Side-chain replacements in a minibinder for acylphosphatase

The binder covers a surface of Lactobacillus johnsonii acylphosphatase centred on a helix with exposed tryptophan, methionine and glutamate side chains, along with neighbouring loops and part of a second helix. All structures here, and all verdicts on binding, come from computation rather than measurement.

Target sequence: MKTVTMRVTGLVQGVGFRWTTQMIAQELGITGTVKNNPDGSVSIVAQGDELPLEHFIKKIKASPSVAAHVDHVDLKIIPNTEKFTRFSVVY

Starting binder, 72 residues in three helices: SVVSEFKRKFFDENMPDETFYKEMKSLLKLFDEEGKELGKKFEDFSEKTKFAIRFAKWFIKKYEKEQKEANQ

The binder's first helix meets target Trp19, its second runs across the site, and the following loop and third helix gather around target Glu27. Each design is made from the best so far, called the baseline.

The first design has tryptophan in place of Phe6 and tyrosine in place of Glu34, and computed binding goes down. In the baseline, Phe6 rests on target Trp19, while Glu34 hydrogen-bonds to target His55 and forms a salt bridge with target Lys59. The variant cannot be placed reliably, so neither replacement can be singled out.

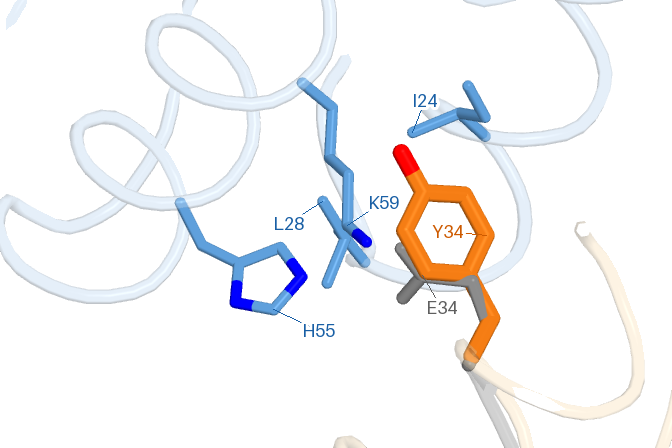
Tyrosine (orange) in place of Glu34 (gray), overlaid on the baseline pose, with target Ile24, Leu28, His55 and Lys59 in blue. Only one of the repeated predictions is pictured each time, with dashes for its possible hydrogen bonds; the discussion ignores those that don't recur across predictions.

Histidine in place of Phe10, in the first helix, gives a predicted gain. Both rings lie against target Trp19, and the backbone hydrogen bond to target Gly16 persists. Binder Lys48 also picks up target Met23. A smaller, more polar ring may suit this spot, though its unchanged contacts do not explain the gain. His10 joins the baseline.

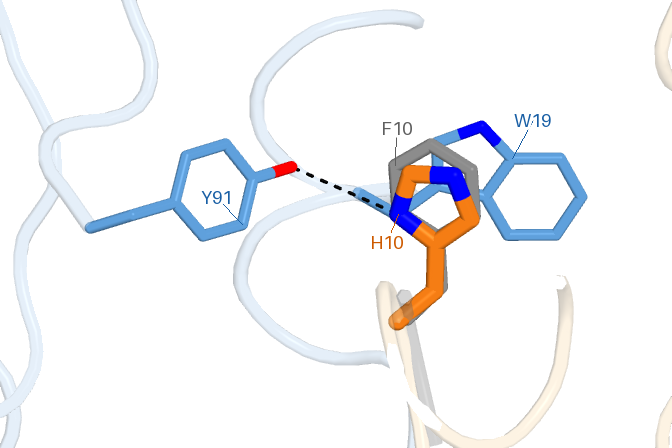
Histidine in place of Phe10, with target Trp19 and Tyr91.

With tyrosine in place of Phe31, predicted binding is much weaker. Phe31 reaches from the second helix to target Met23, and the variant has no dependable pose. The only addition is a hydroxyl, which may be hard to accommodate in a close, nonpolar contact.

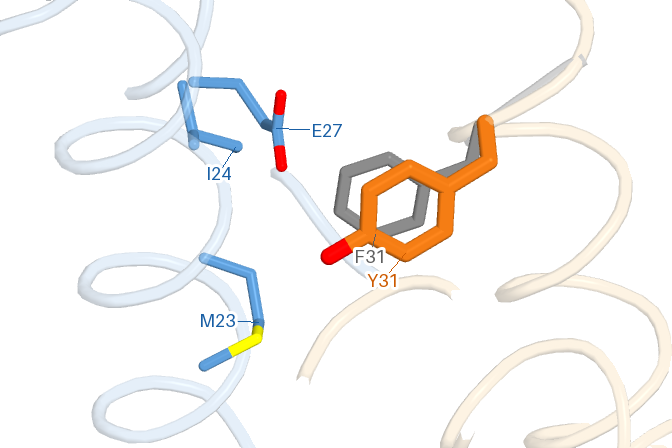
Tyrosine in place of Phe31, with target Met23, Ile24 and Glu27.

Isoleucine in place of Leu27 is superior by the score. This second-helix position leans on target Trp19 before and after. Isoleucine is similarly hydrophobic but branches closer to the backbone, so a better fit of shape is a plausible reason. Ile27 is carried forward with His10.

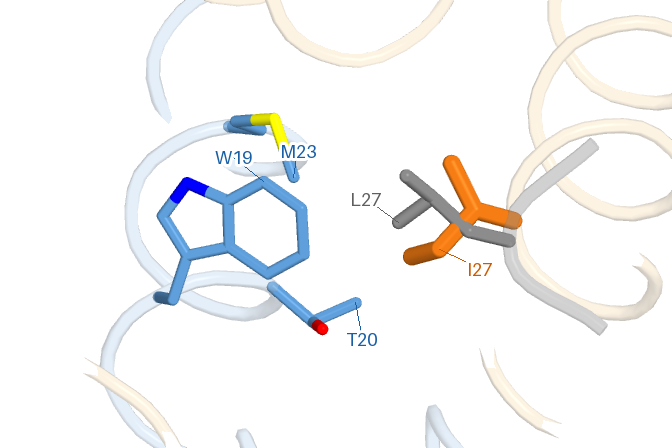
Isoleucine in place of Leu27, with target Trp19, Thr20 and Met23.

Threonine in place of Glu37 and lysine in place of Leu38 bring a large predicted loss. Both sit at the end of the second helix. Thr37 gives up the hydrogen bond to target His55 and the salt bridge to target Lys59. Where Leu38 lies against target Glu27 and Leu28, lysine only grazes the latter. Lost polar contacts, lost packing or both could be responsible.

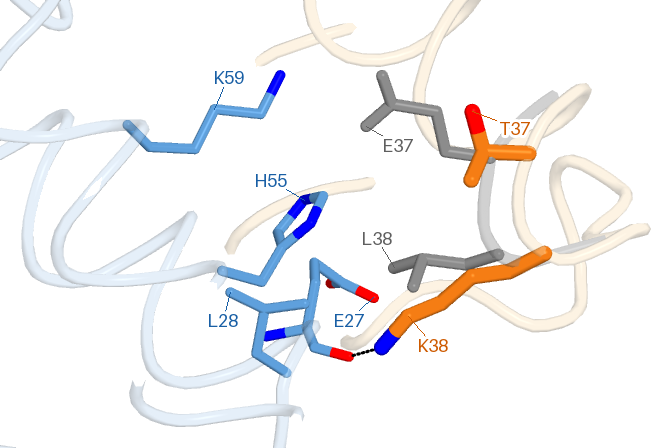
Lysine in place of Leu38 and threonine in place of Glu37, with target Glu27, Leu28, His55 and Lys59.

With glycine in place of Met24, computed binding goes down. The methionine only brushes target Trp19, and glycine makes no lasting contact. Glycine also favors flexibility, so the cost may come partly from a less stable second helix.

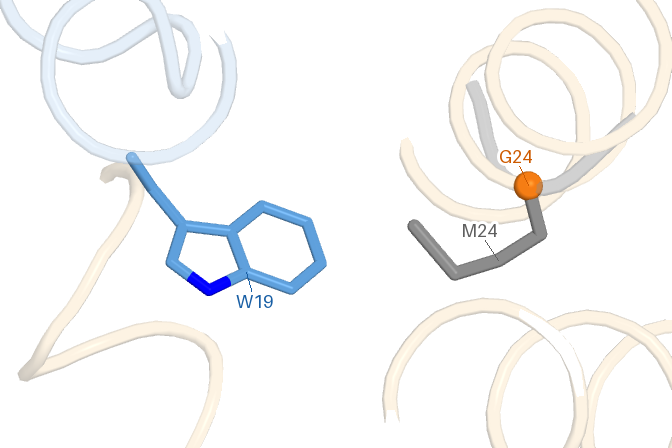
Glycine in place of Met24, with target Trp19.

Leucine in place of Phe31 is far inferior by the score. The baseline's ring contacts target Met23, whereas this variant finds no trustworthy placement. Since a smaller hydrophobic side chain and a hydroxylated ring both fare badly, the position seems to need the shape of phenylalanine as well as its nonpolar character.

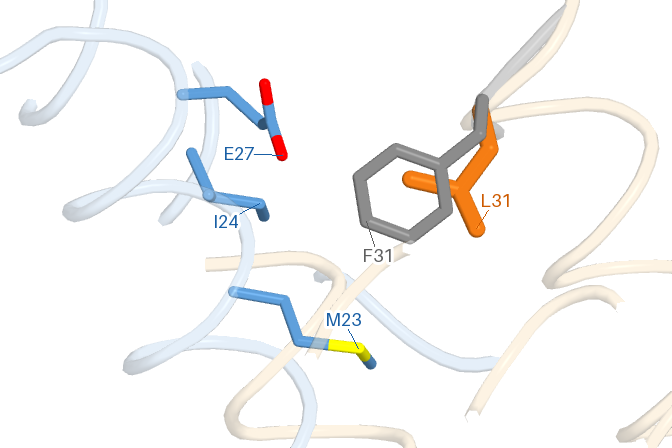
Leucine in place of Phe31, overlaid on the baseline pose, with target Met23, Ile24 and Glu27.

The next design puts methionine in place of Phe11 and alanine in place of Glu23, and predicted binding is weaker. In the first helix, Met11 keeps target Gly16 and Trp19 but loses target Val15. In the second, alanine cannot make Glu23's hydrogen bonds to the target backbone at Val66 and Ala67. The backbone bonds from binder His10 and Asp12 to target Gly16 and Gly14 also vanish. New contacts with target Val15 and Ala67 from elsewhere in the binder apparently do not compensate.

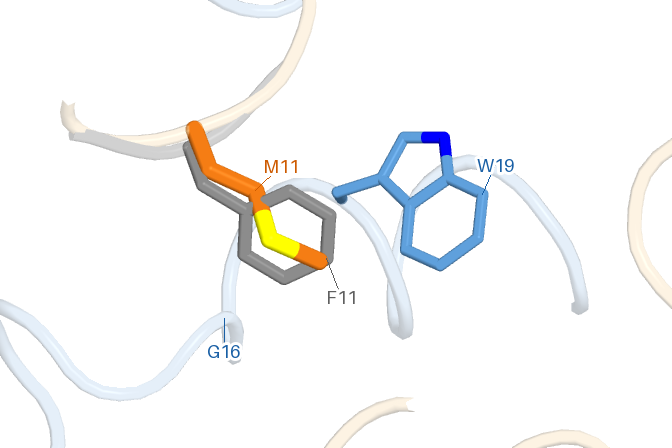
Methionine in place of Phe11, with the baseline binder overlaid on the new pose beside target Gly16 and Trp19.

Isoleucine in place of Met24, together with histidine in place of Phe45, sends computed binding sharply down. In the baseline, Met24 lightly touches target Trp19, and Phe45, in the loop before the third helix, covers target Glu27. The variant's pose is too uncertain to show which replacement matters.

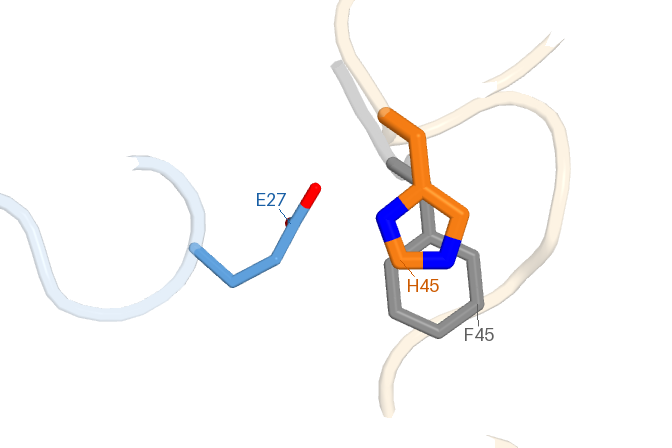
Histidine in place of Phe45, overlaid on the baseline pose, with target Glu27.

Lysine in place of both His10 and Glu18 gives a large predicted loss. His10 sits against target Trp19, while Glu18, in the second helix, has no regular partner on the target. No reliable pose emerges. Removing the ring may hurt, but so may the shift toward positive charge.

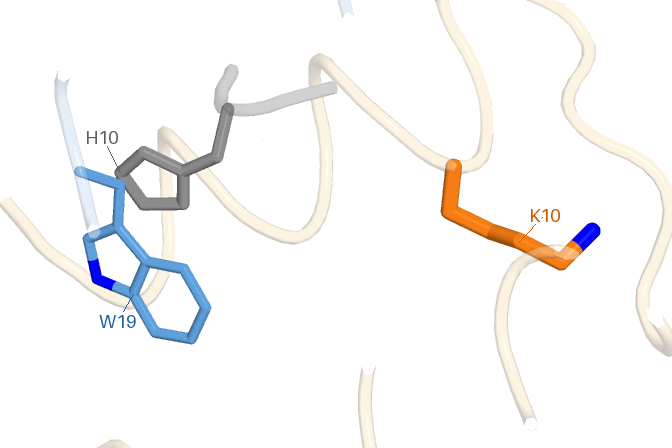
Lysine in place of His10, overlaid on the baseline pose, with target Trp19.

A design with serine in place of Glu23 and lysine in place of Leu38 is inferior by the score. Serine, probably too short, loses the hydrogen bonds to the target backbone at Val66 and Ala67, although binder Ser26 now bonds to that of Val66. Lys38 trades leucine's packing on target Glu27 and Leu28 for glancing contact with target Leu28 and His55. Either change could account for the loss.

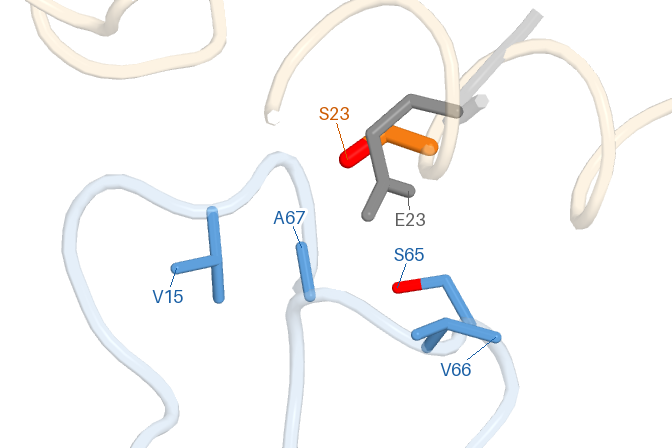
Serine in place of Glu23, with target Val15, Ser65, Val66 and Ala67.

Methionine in place of Phe11 and glutamate in place of Thr49 make predicted binding much weaker. Phe11 normally lies over target Val15, Gly16 and Trp19, and Thr49, in the third helix, hydrogen-bonds to target Glu27. A glutamate there would plausibly repel that target carboxylate, but without a credible pose or a separate test this remains an inference.

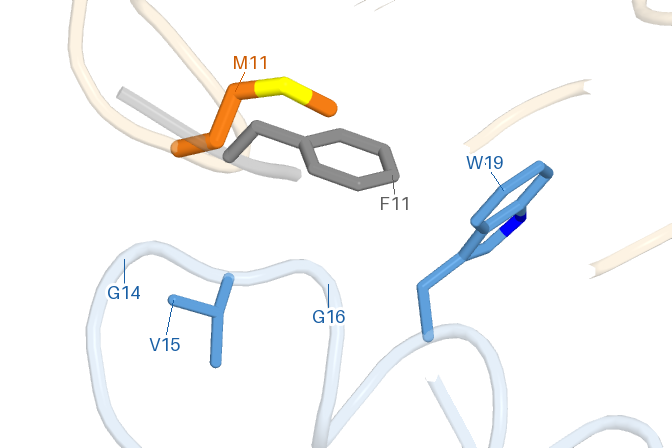
Methionine in place of Phe11, overlaid on the baseline pose, with target Gly14, Val15, Gly16 and Trp19.

With asparagine in place of Ser26 and aspartate in place of Lys48, computed binding goes up. Asn26, in the second helix, stays against target Val66, and its amide reaches the backbone of target Pro64. Asp48, in the third, gives up lysine's contacts with target Gln22 and Met23 but gains a hydrogen bond to target Gln26, as does binder Ser46. The new hydrogen bonds may explain the gain, which belongs to the pair. Both replacements enter the baseline.

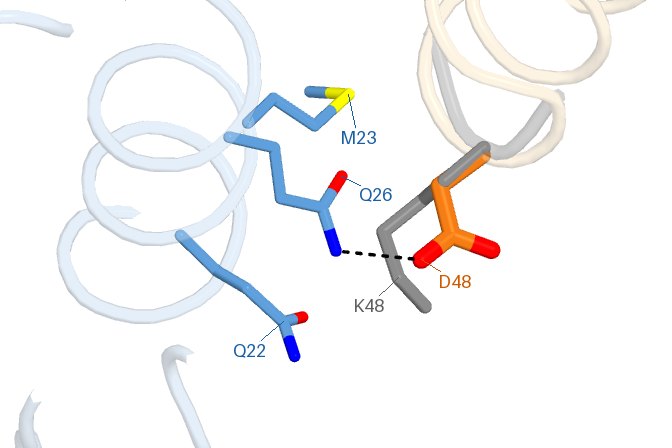
Aspartate in place of Lys48, with target Gln22, Met23 and Gln26.

Leucine in place of Glu34 and threonine in place of Glu37 yield a predicted gain. Both glutamates' hydrogen bonds to target His55 go, as does Glu34's salt bridge to target Lys59. Leu34 instead settles against target Glu27, and Thr37 just skims target His55. Exposed polar contacts compete with water and may be worth less here than packing. Both replacements are kept, which also suggests that Thr37 alone does not explain the earlier large loss alongside Lys38.

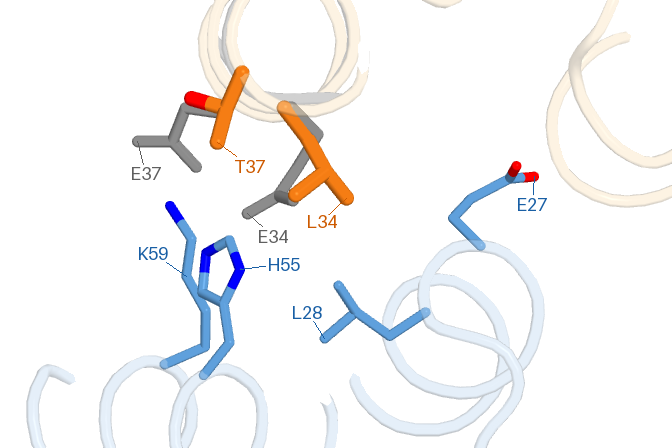
Leucine in place of Glu34 and threonine in place of Glu37, with target Glu27, Leu28, His55 and Lys59.

Tyrosine in place of Glu23 is far inferior by the score. The ring contacts target Val15 and Ala67, but the hydrogen bonds to the target backbone at Val66 and Ala67 disappear, along with binder Asn26's bond to target Pro64. This lone replacement suggests that bulk cannot substitute for a carboxylate that engages the loop's backbone.

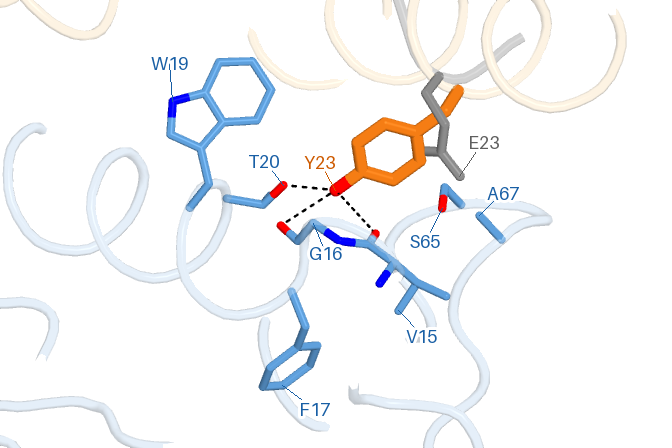
Tyrosine in place of Glu23, with target residues including Val15, Trp19, Ser65 and Ala67.

Glutamate in place of Lys40 and glycine in place of Asp44 drive computed binding steeply down. Both lie in the loop after the second helix. Lys40's salt bridge to target Glu27 and hydrogen bond to its backbone are lost, as is Asp44's faint contact with it. Charge reversal is the likelier cause, though glycine may also loosen the loop.

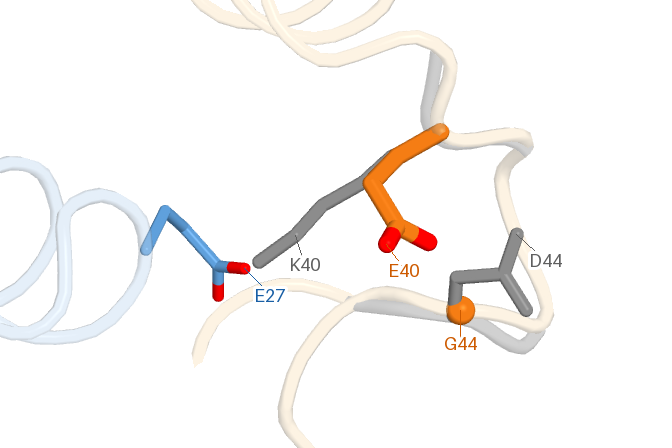
Glutamate in place of Lys40 and glycine in place of Asp44, with target Glu27.

With tryptophan in place of Met24 and lysine in place of Leu34, predicted binding is much weaker. Trp24 still meets target Trp19, but Lys34 loses leucine's hold on target Glu27. Hydrogen bonds also break between binder Asn26 and target Pro64, and from binder Ser46 and Asp48 to target Gln26, suggesting that the pair disturbs how the whole binder sits.

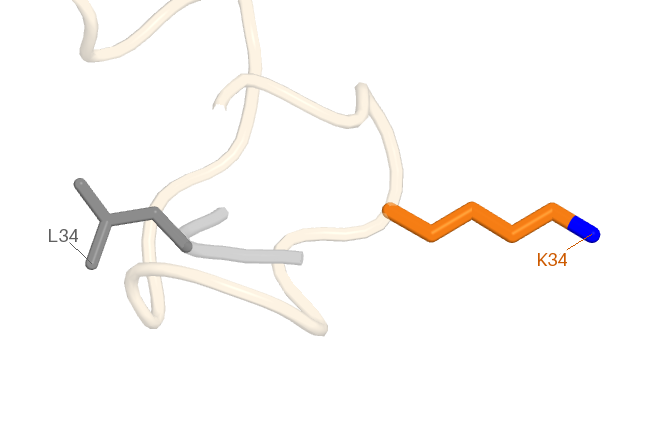
Lysine in place of Leu34, with the baseline binder overlaid on the new pose.

The best design carries His10, Asn26, Ile27, Leu34, Thr37 and Asp48, and by the score it is far superior to the start, with a confidently predicted interface.

Final sequence: SVVSEFKRKHFDENMPDETFYKEMKNILKLFDELGKTLGKKFEDFSEDTKFAIRFAKWFIKKYEKEQKEANQ

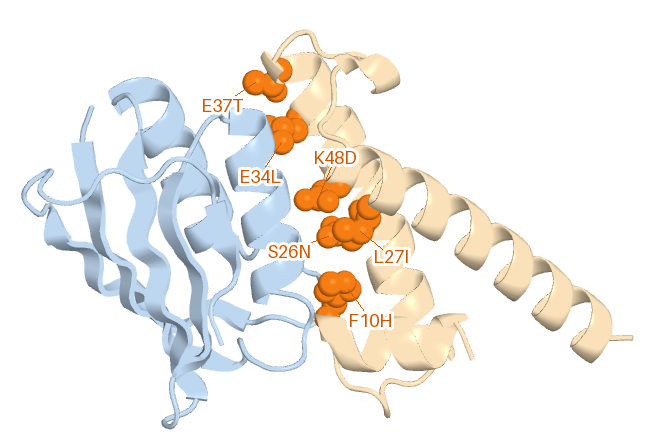
The final complex, with the target pale blue, the binder pale orange and side chains that differ from the start as orange spheres.

The predictions favor a binder that surrounds target Trp19 with rings at positions 6, 10 and 11, methionine at 24 and isoleucine at 27, and that sets phenylalanine at 31 against target Met23. Histidine is preferred to phenylalanine at 10. The target's loops are held through their backbone: Gly14 and Gly16 by the binder's own backbone, Val66 and Ala67 by glutamate at 23, and Pro64 by asparagine at 26.

Around target Glu27, the favored arrangement has binder Lys40 supplying positive charge, Ser46 and Thr49 supplying hydrogen bonds, and Leu34, Leu38 and Phe45 supplying packing, with Asp48 bonding to neighbouring target Gln26. Asn26 with Asp48, and Leu34 with Thr37, are supported only as pairs, and polar contacts with target His55 and Lys59 appear dispensable. The predictions argue against tyrosine or leucine at 31, tyrosine at 23 and glycine at 24. Less directly, from paired replacements, they disfavor short side chains at 23, glutamate at 40 or 49, and lysine at 10, 34 or 38.